# A helical minibinder for an OmpR/PhoB-type domain

A binder at this site has to cover hydrophobic side chains, spread over loops, helices and a strand, while accommodating the charges and backbone polar groups among them. The target is an OmpR/PhoB-type domain-containing protein from the Patescibacteria group. All structures and binding outcomes here are inferred by computation, not measured.

Target sequence: MTGSRTQLHFEENQIFLADLGIDFYFTKGEKQVLKLLITQKPMLTTRTQIAEALWNHTNEDYTDWALDQAIKRLRSKLVRLGLTANYIKTAKGKGYYVAC

Starting binder, 84 residues: MSSRDRRLRREIRQIHRDLLSGMSPEARRRNPDRIIRFIVAAVRALQNTEGDPETILRRLREDGRELREAIAEVEEKIRRRRRQ

Computed backbone of the complex, before any changes:
Amino acid sequence: MTGSRTQLHFEENQIFLADLGIDFYFTKGEKQVLKLLITQKPMLTTRTQIAEALWNHTNEDYTDWALDQAIKRLRSKLVRLGLTANYIKTAKGKGYYVAC
Amino acid sequence: MSSRDRRLRREIRQIHRDLLSGMSPEARRRNPDRIIRFIVAAVRALQNTEGDPETILRRLREDGRELREAIAEVEEKIRRRRRQ
């Protein structure tokens, strides 16, 4: 294990913390959002891409507030795993990203 | 990464897989905190330069057994409520 603390990584179709599969901890939408962020790091994932990952299959309307709440919840879950509060970083007005 | 690290990593993954395979999806959903605590402990063991791998694995196996027992108690309570 390298890096400062812990790292999430995506291998095949699964999310790992270190070498432990943790898919069970996340909802389907949360897993899709994390896969986008991790696969695209350090590139931006737009707010539209995140909303589509969370709600496109449900045909539900969504608001910017609902998106912000979903990111807030996801951040809280990551902190419980021992990651920093800003592991998912905000690019104001554009979207979110994970740094290298 | 050394061959010892690869073996330790493989064993920890196996312990984790065994724990998850022994749980229903409902039990996993009801006990995320306990499962997450085990995962965090396993990650910290991998990150820290501690004693020998056998000591690390023994401790994780003991923690895993305790977690499995705690989840089994929750599953028993669920079965009792469904029969009442």
């Amino acid at each position: 294990m390298t890096g400062s603390r812990t790292q999430l990584h995506f291998e095949e179709n699964q999310i790992f913390l270190a070498d432990l599969g943790i898919d069970f901890y996340f909802t389907k939408g949360e897993k899709q959002v994390l896969k986008l962020l991790i696969t695209q790091k350090p590139m931006l994932t737009t707010r539209t891409q995140i909303a589509e990952a969370l709600w496109n299959h449900t045909n539900e309307d969504y608001t910017d507030w609902a998106l912000d709440q979903a990111i807030k919840r996801l951040r809280s879950k990551l902190v419980r795993l021992g990651l920093t509060a800003n592991y998912i970083k905000t690019a104001k007005g554009k979207g979110y990203y994970v740094a290298c | 990464m050394s061959s010892r690290d690869r073996r330790l990593r493989r064993e920890i993954r196996q312990i984790h897989r065994d724990l998850l395979s022994g749980m229903s999806p409902e039990a996993r959903r009801r006990n995320p905190d306990r499962i997450i605590r085990f995962i965090v402990a396993a990650v910290r063991a991998l990150q820290n330069t501690e004693g020998d791998p056998e000591t690390i694995l023994r401790r994780l196996r003991e923690d895993g057994r305790e977690l499995r027992e705690a989840i089994a108690e929750v599953e028993e309570k669920i079965r009792r409520r469904r029969r009442q």

Initially, binder helix 1 lies against the target loop from D19 to G21. Helix 2 covers target L17, A18, I22, F24, Y25 and L81, with target R80 and R5 at either end. All replacements are in the binder, and each variant is built on and compared with the best design so far.

## The hydrophobic patch and its charged rim

R9Y+I36E+V40Y is less likely to bind, by the model. No reliable pose emerges. Binder R9 can no longer form its salt bridge with target D19, position 36 becomes charged where it rested on target Y25, R80 and L81, and position 40 grows beside L81. Any of these could be responsible.

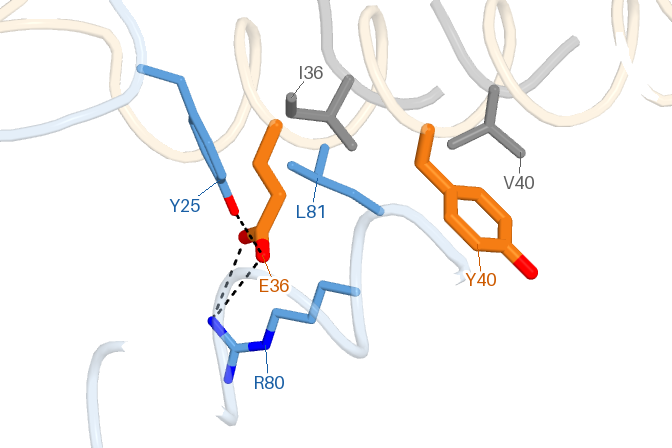
I36E and V40Y near target Y25, R80 and L81, with old side chains gray, new ones orange and target residues blue. The close-ups each come from a single predicted structure, whose polar contacts are dashed; the discussion ignores those that don't recur across predictions.

R28L+Q47E makes the design far more likely to bind, by the model, and becomes the best design so far. Binder position 28 grazes target F24 before and after. Position 47 trades a hydrogen bond to the target R5 backbone for light contact with R5 and T6, while binder I36 gains target I22. These modest shifts do not explain the size of the gain, though a more negative binder may suit the target's arginines.

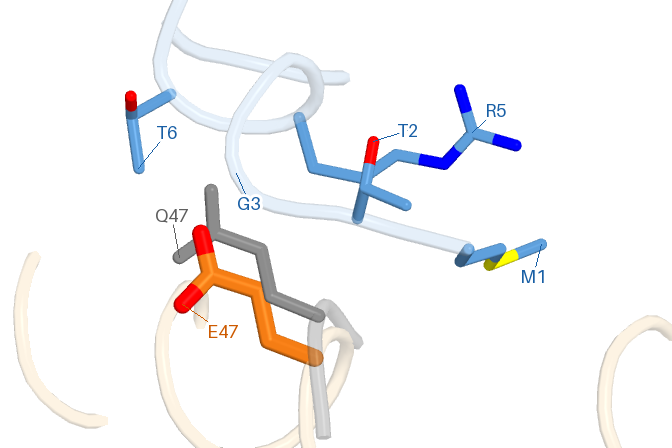
Q47E with target M1, T2, G3, R5 and T6.

R13H+I36V+E47K leaves predicted binding far less likely. In helix 1, binder H13 still touches target D19 but loses the salt bridge. V36 gives up target I22 and L81, keeping Y25 and adding R80. K47 hydrogen bonds to target T6, yet its positive charge may be unwelcome near R5.

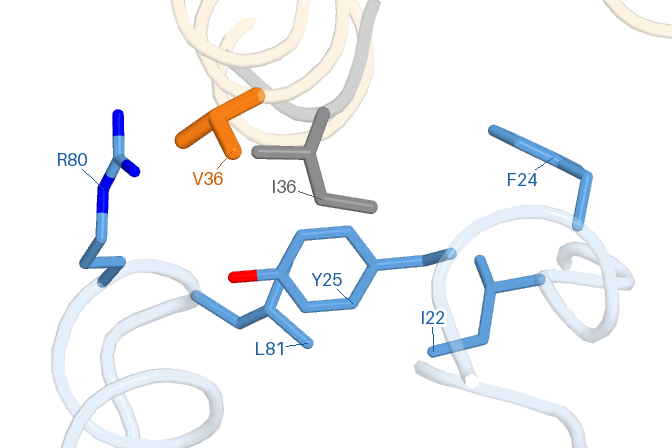
I36V with target I22, F24, Y25, R80 and L81.

With D33K+E47S, the model rates binding far less likely and finds no dependable pose. Binder D33 paired with target R80, so lysine could turn attraction into repulsion. Serine also removes the acid near target R5.

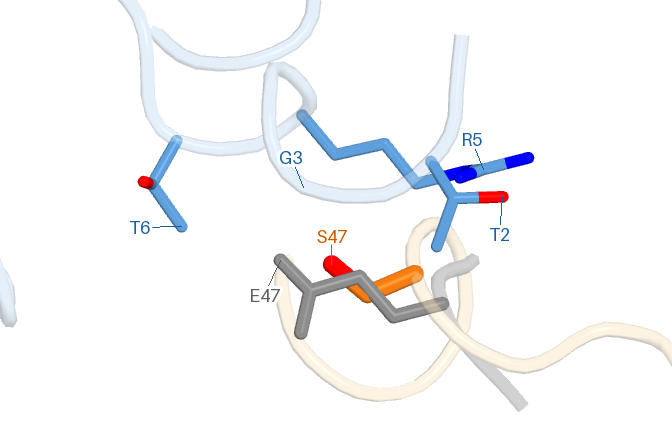
E47S with target T2, G3, R5 and T6.

## Helix 1, the G21 loop and neighbouring contacts

D5A+H16Y+P25E lowers the modelled likelihood of binding. Binder positions 5 and 25 have no stable target contact in either form. Y16 preserves histidine's contact with target L20 and its hydrogen bond to the G21 backbone, but stops packing against G21. Binder I36 also loses target I22 and L81, so the cost may lie partly in helix 2.

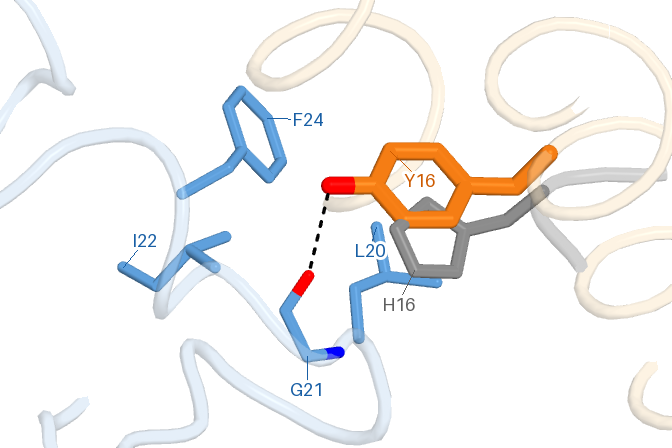
H16Y with target L20, G21, I22 and F24.

R9Q+D33Y+E47S is far less likely to bind, by the model. Its placement is uncertain. Binder R9 only brushed target D19 in the best design so far, so removing the acids facing target R80 and R5 may matter more, although no replacement is isolated.

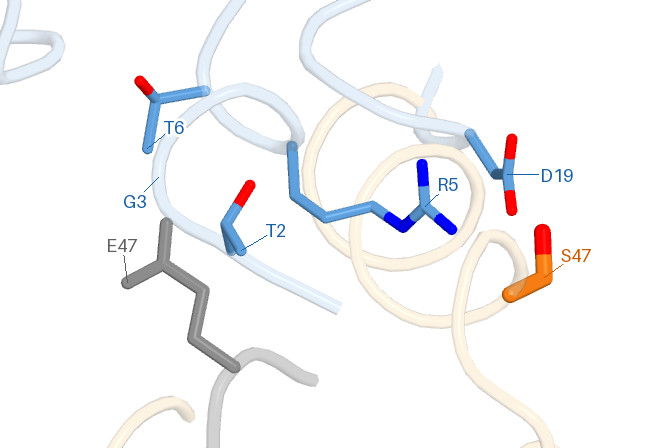
E47S, with the variant laid onto the earlier design's pose, near target T2, G3, R5, T6 and D19.

For M1P+D5A+I36V, binding is predicted to be less likely. Binder positions 1 and 5 remain without lasting target contacts. The shorter V36 again exchanges target I22 and L81 for R80, and binder R13 loses its salt bridge to D19. Both helices therefore give up contacts.

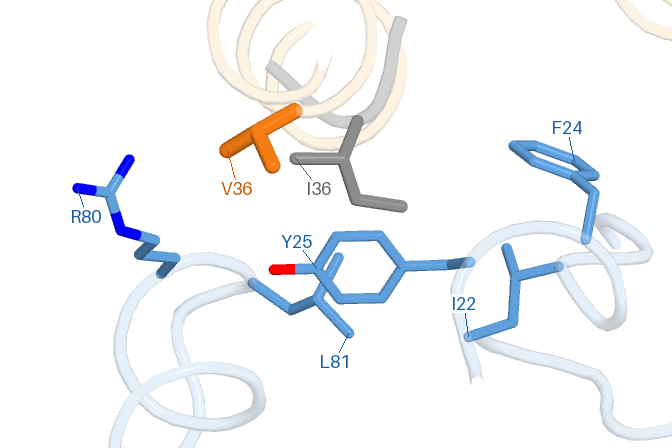
I36V with target I22, F24, Y25, R80 and L81.

H16F+L28A comes out far less likely to bind in the model. The pose shifts. Binder F16 touches target L20 and F24, but its ring cannot hydrogen bond to G21. A28 loses leucine's light contact with F24, and the salt bridge from binder R13 to target D19 disappears.

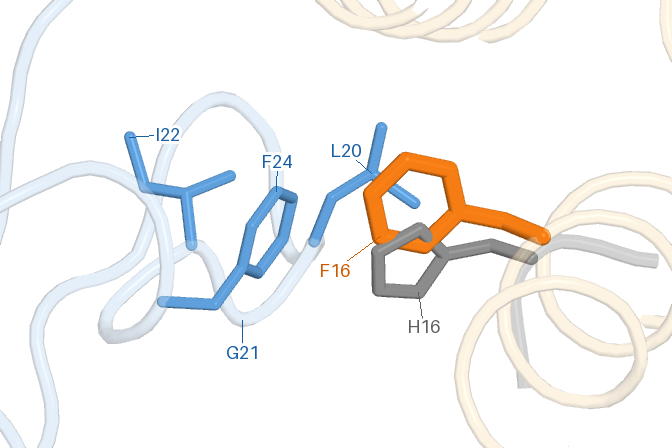
H16F with target L20, G21, I22 and F24.

The model judges M1S+H16I far less likely to bind. Binder position 1 has no steady contact either way. I16 retains only target L20, and binder I39 loses L20 and I22. As with phenylalanine, the missing hydrogen bond to G21 is a plausible cause.

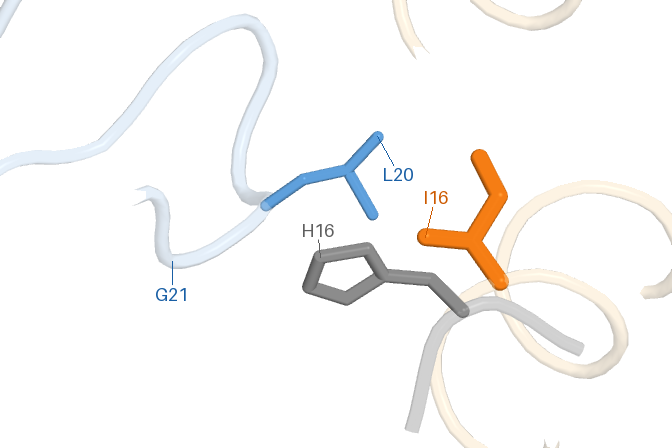
H16I with target L20 and G21.

H16L+V40L+V43S sharply reduces the predicted chance of binding. The model cannot place it confidently. Binder position 16 again lacks a polar group, position 40 grows against target L81, and serine replaces the valine that covered target T6, L17 and A18. Their separate effects are unknown.

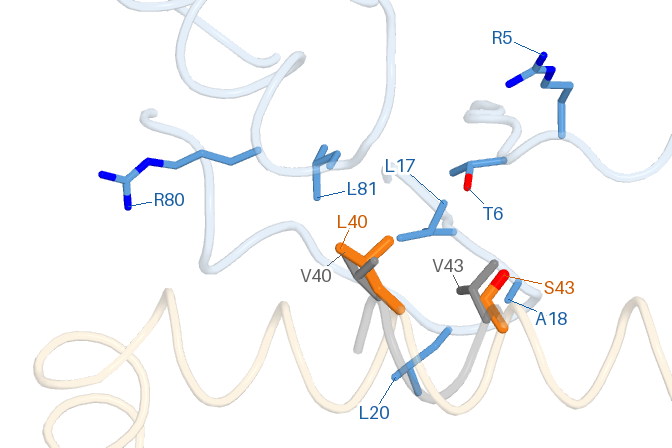
V43S and V40L with target R5, T6, L17, A18, L20, R80 and L81.

## The helix 2 face, from R5 to R80

R9I+I39Y+E47Q is far less likely to bind, according to the model. No trustworthy pose results. Binder I39 sat against target L20, I22 and F24, where tyrosine may be too bulky. The other replacements remove charges near target D19 and R5, though Q47 was compatible with a pose in the starting design.

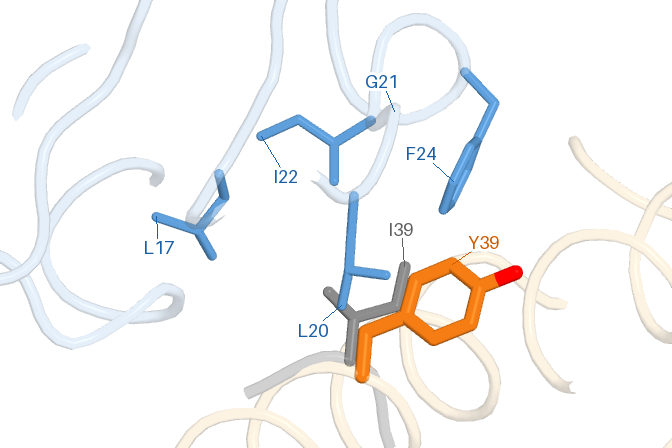
I39Y with target L17, L20, G21, I22 and F24.

D5A+I36V makes binding less likely in the model. Binder A5 has no steady target contact, while V36 keeps target Y25 and L81 but loses I22. Binder I39 also loses target L20. Valine may underfill the site with these neighbours, but D5A could contribute indirectly.

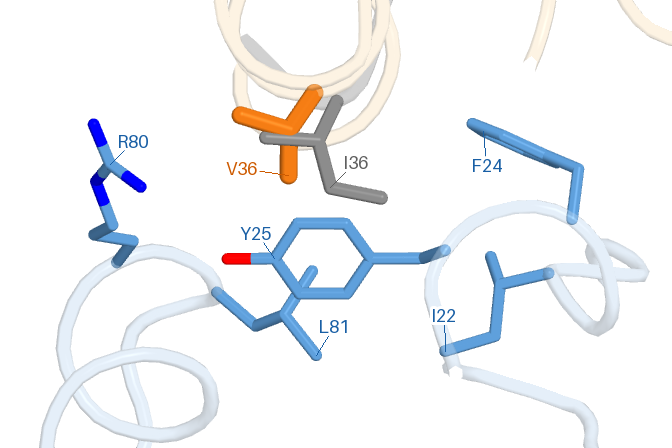
I36V with target I22, F24, Y25, R80 and L81.

With R9M+L28A+E47K, modelled binding becomes far less likely. Binder M9, A28 and K47 rest on target D19, F24 and T6 respectively, more closely than their predecessors, while I36 loses target I22. Closer contact may not offset poorer charge matching at D19 and R5.

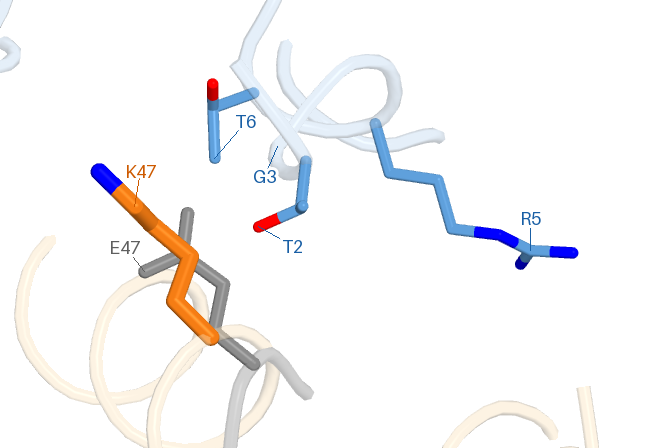
E47K with target T2, G3, R5 and T6.

I35M+I36A is less likely to bind, by the model. Binder M35 keeps target F24 and also reaches Y25, but A36 loses I22 and L81, touching only Y25 and R80. Binder R13 separates from target D19. The longer methionine apparently does not compensate for these losses.

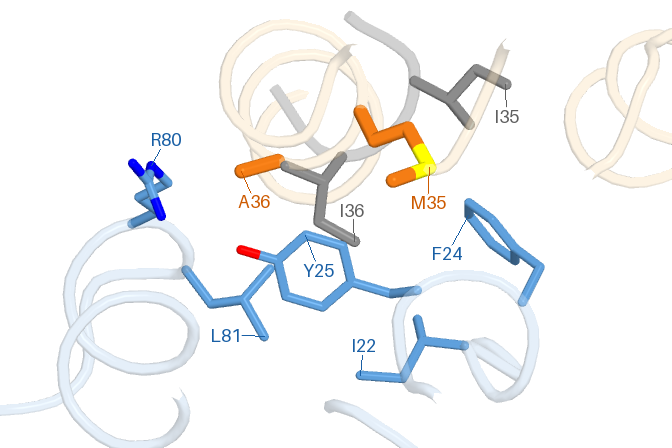
I36A and I35M with target I22, F24, Y25, R80 and L81.

H16Y+P32A+D33L is more likely to bind, by the model, and takes over as the best design so far. Binder Y16 keeps target L20, G21 and the backbone hydrogen bond. Position 32 moves from target Y25 to F24, and L33 only skims R80, giving up the salt bridge. Binder I36, I39 and V43 also shed contacts, so the contacts do not explain the gain. Since H16Y fared worse with other partners, it cannot take the credit alone.

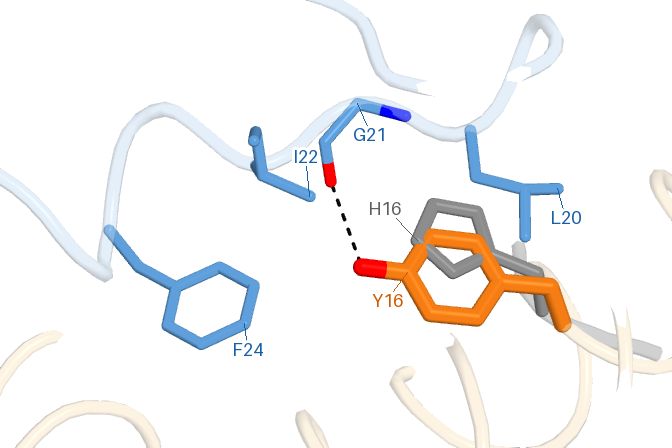
H16Y with target L20, G21, I22 and F24.

I36V+R37D+I39A raises the predicted likelihood of binding, and all three replacements are kept. Binder R37 had no steady contact, whereas D37 forms a salt bridge with target R80, restoring an acidic partner from the next helical turn. V36 trades target L81 for F24 while keeping Y25. A39 lightly touches L17, L20 and I22, where isoleucine packed on L20. The new charge pair, or the two smaller side chains together, may explain why V36 fares better here than before.

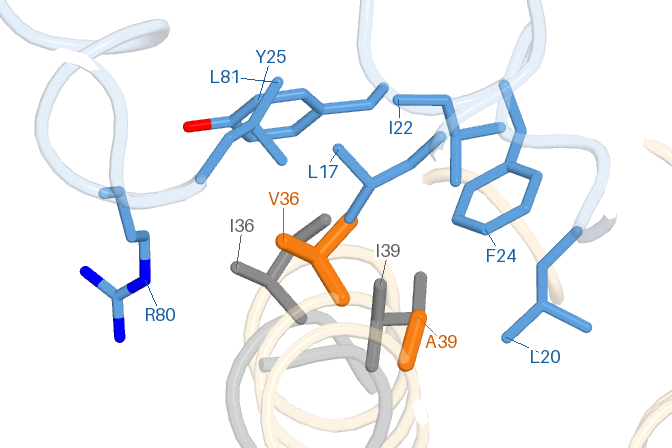
I36V and I39A with target L17, L20, I22, F24, Y25, R80 and L81.

## The interface as a whole

The best design overall carries H16Y+R28L+P32A+D33L+I36V+R37D+I39A+Q47E. By the model, it is far more likely to bind than the start, and its interface is confidently predicted.

Final sequence: MSSRDRRLRREIRQIYRDLLSGMSPEALRRNALRIVDFAVAAVRALENTEGDPETILRRLREDGRELREAIAEVEEKIRRRRRQ

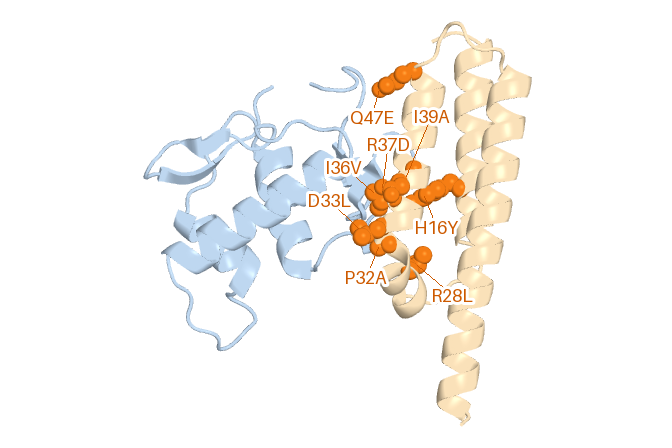
The final complex, with the target pale blue, the binder pale orange and side chains that differ from the start shown as orange spheres.

The predictions favor a hydrophobic face of small to medium side chains. Binder L28, A32, L33, I35 and V36 cover target F24 and Y25, V40 meets L81, and V43 meets L17 and A18. Position 16 appears to need a side chain that both packs on target L20 and hydrogen bonds to the G21 backbone, as histidine and tyrosine do.

Around that face, the model prefers complementary charges: binder R9 and R13 for target D19, D37 for R80, and E47 beside R5 and T6. It disfavors variants with purely hydrophobic residues at 16, tyrosine at 39 or 40, glutamate at 36, or lysine facing the target's arginines. Shrinking position 36 is favored only in combination with R37D+I39A. Every variant carries several replacements, so these preferences are inferred from combinations.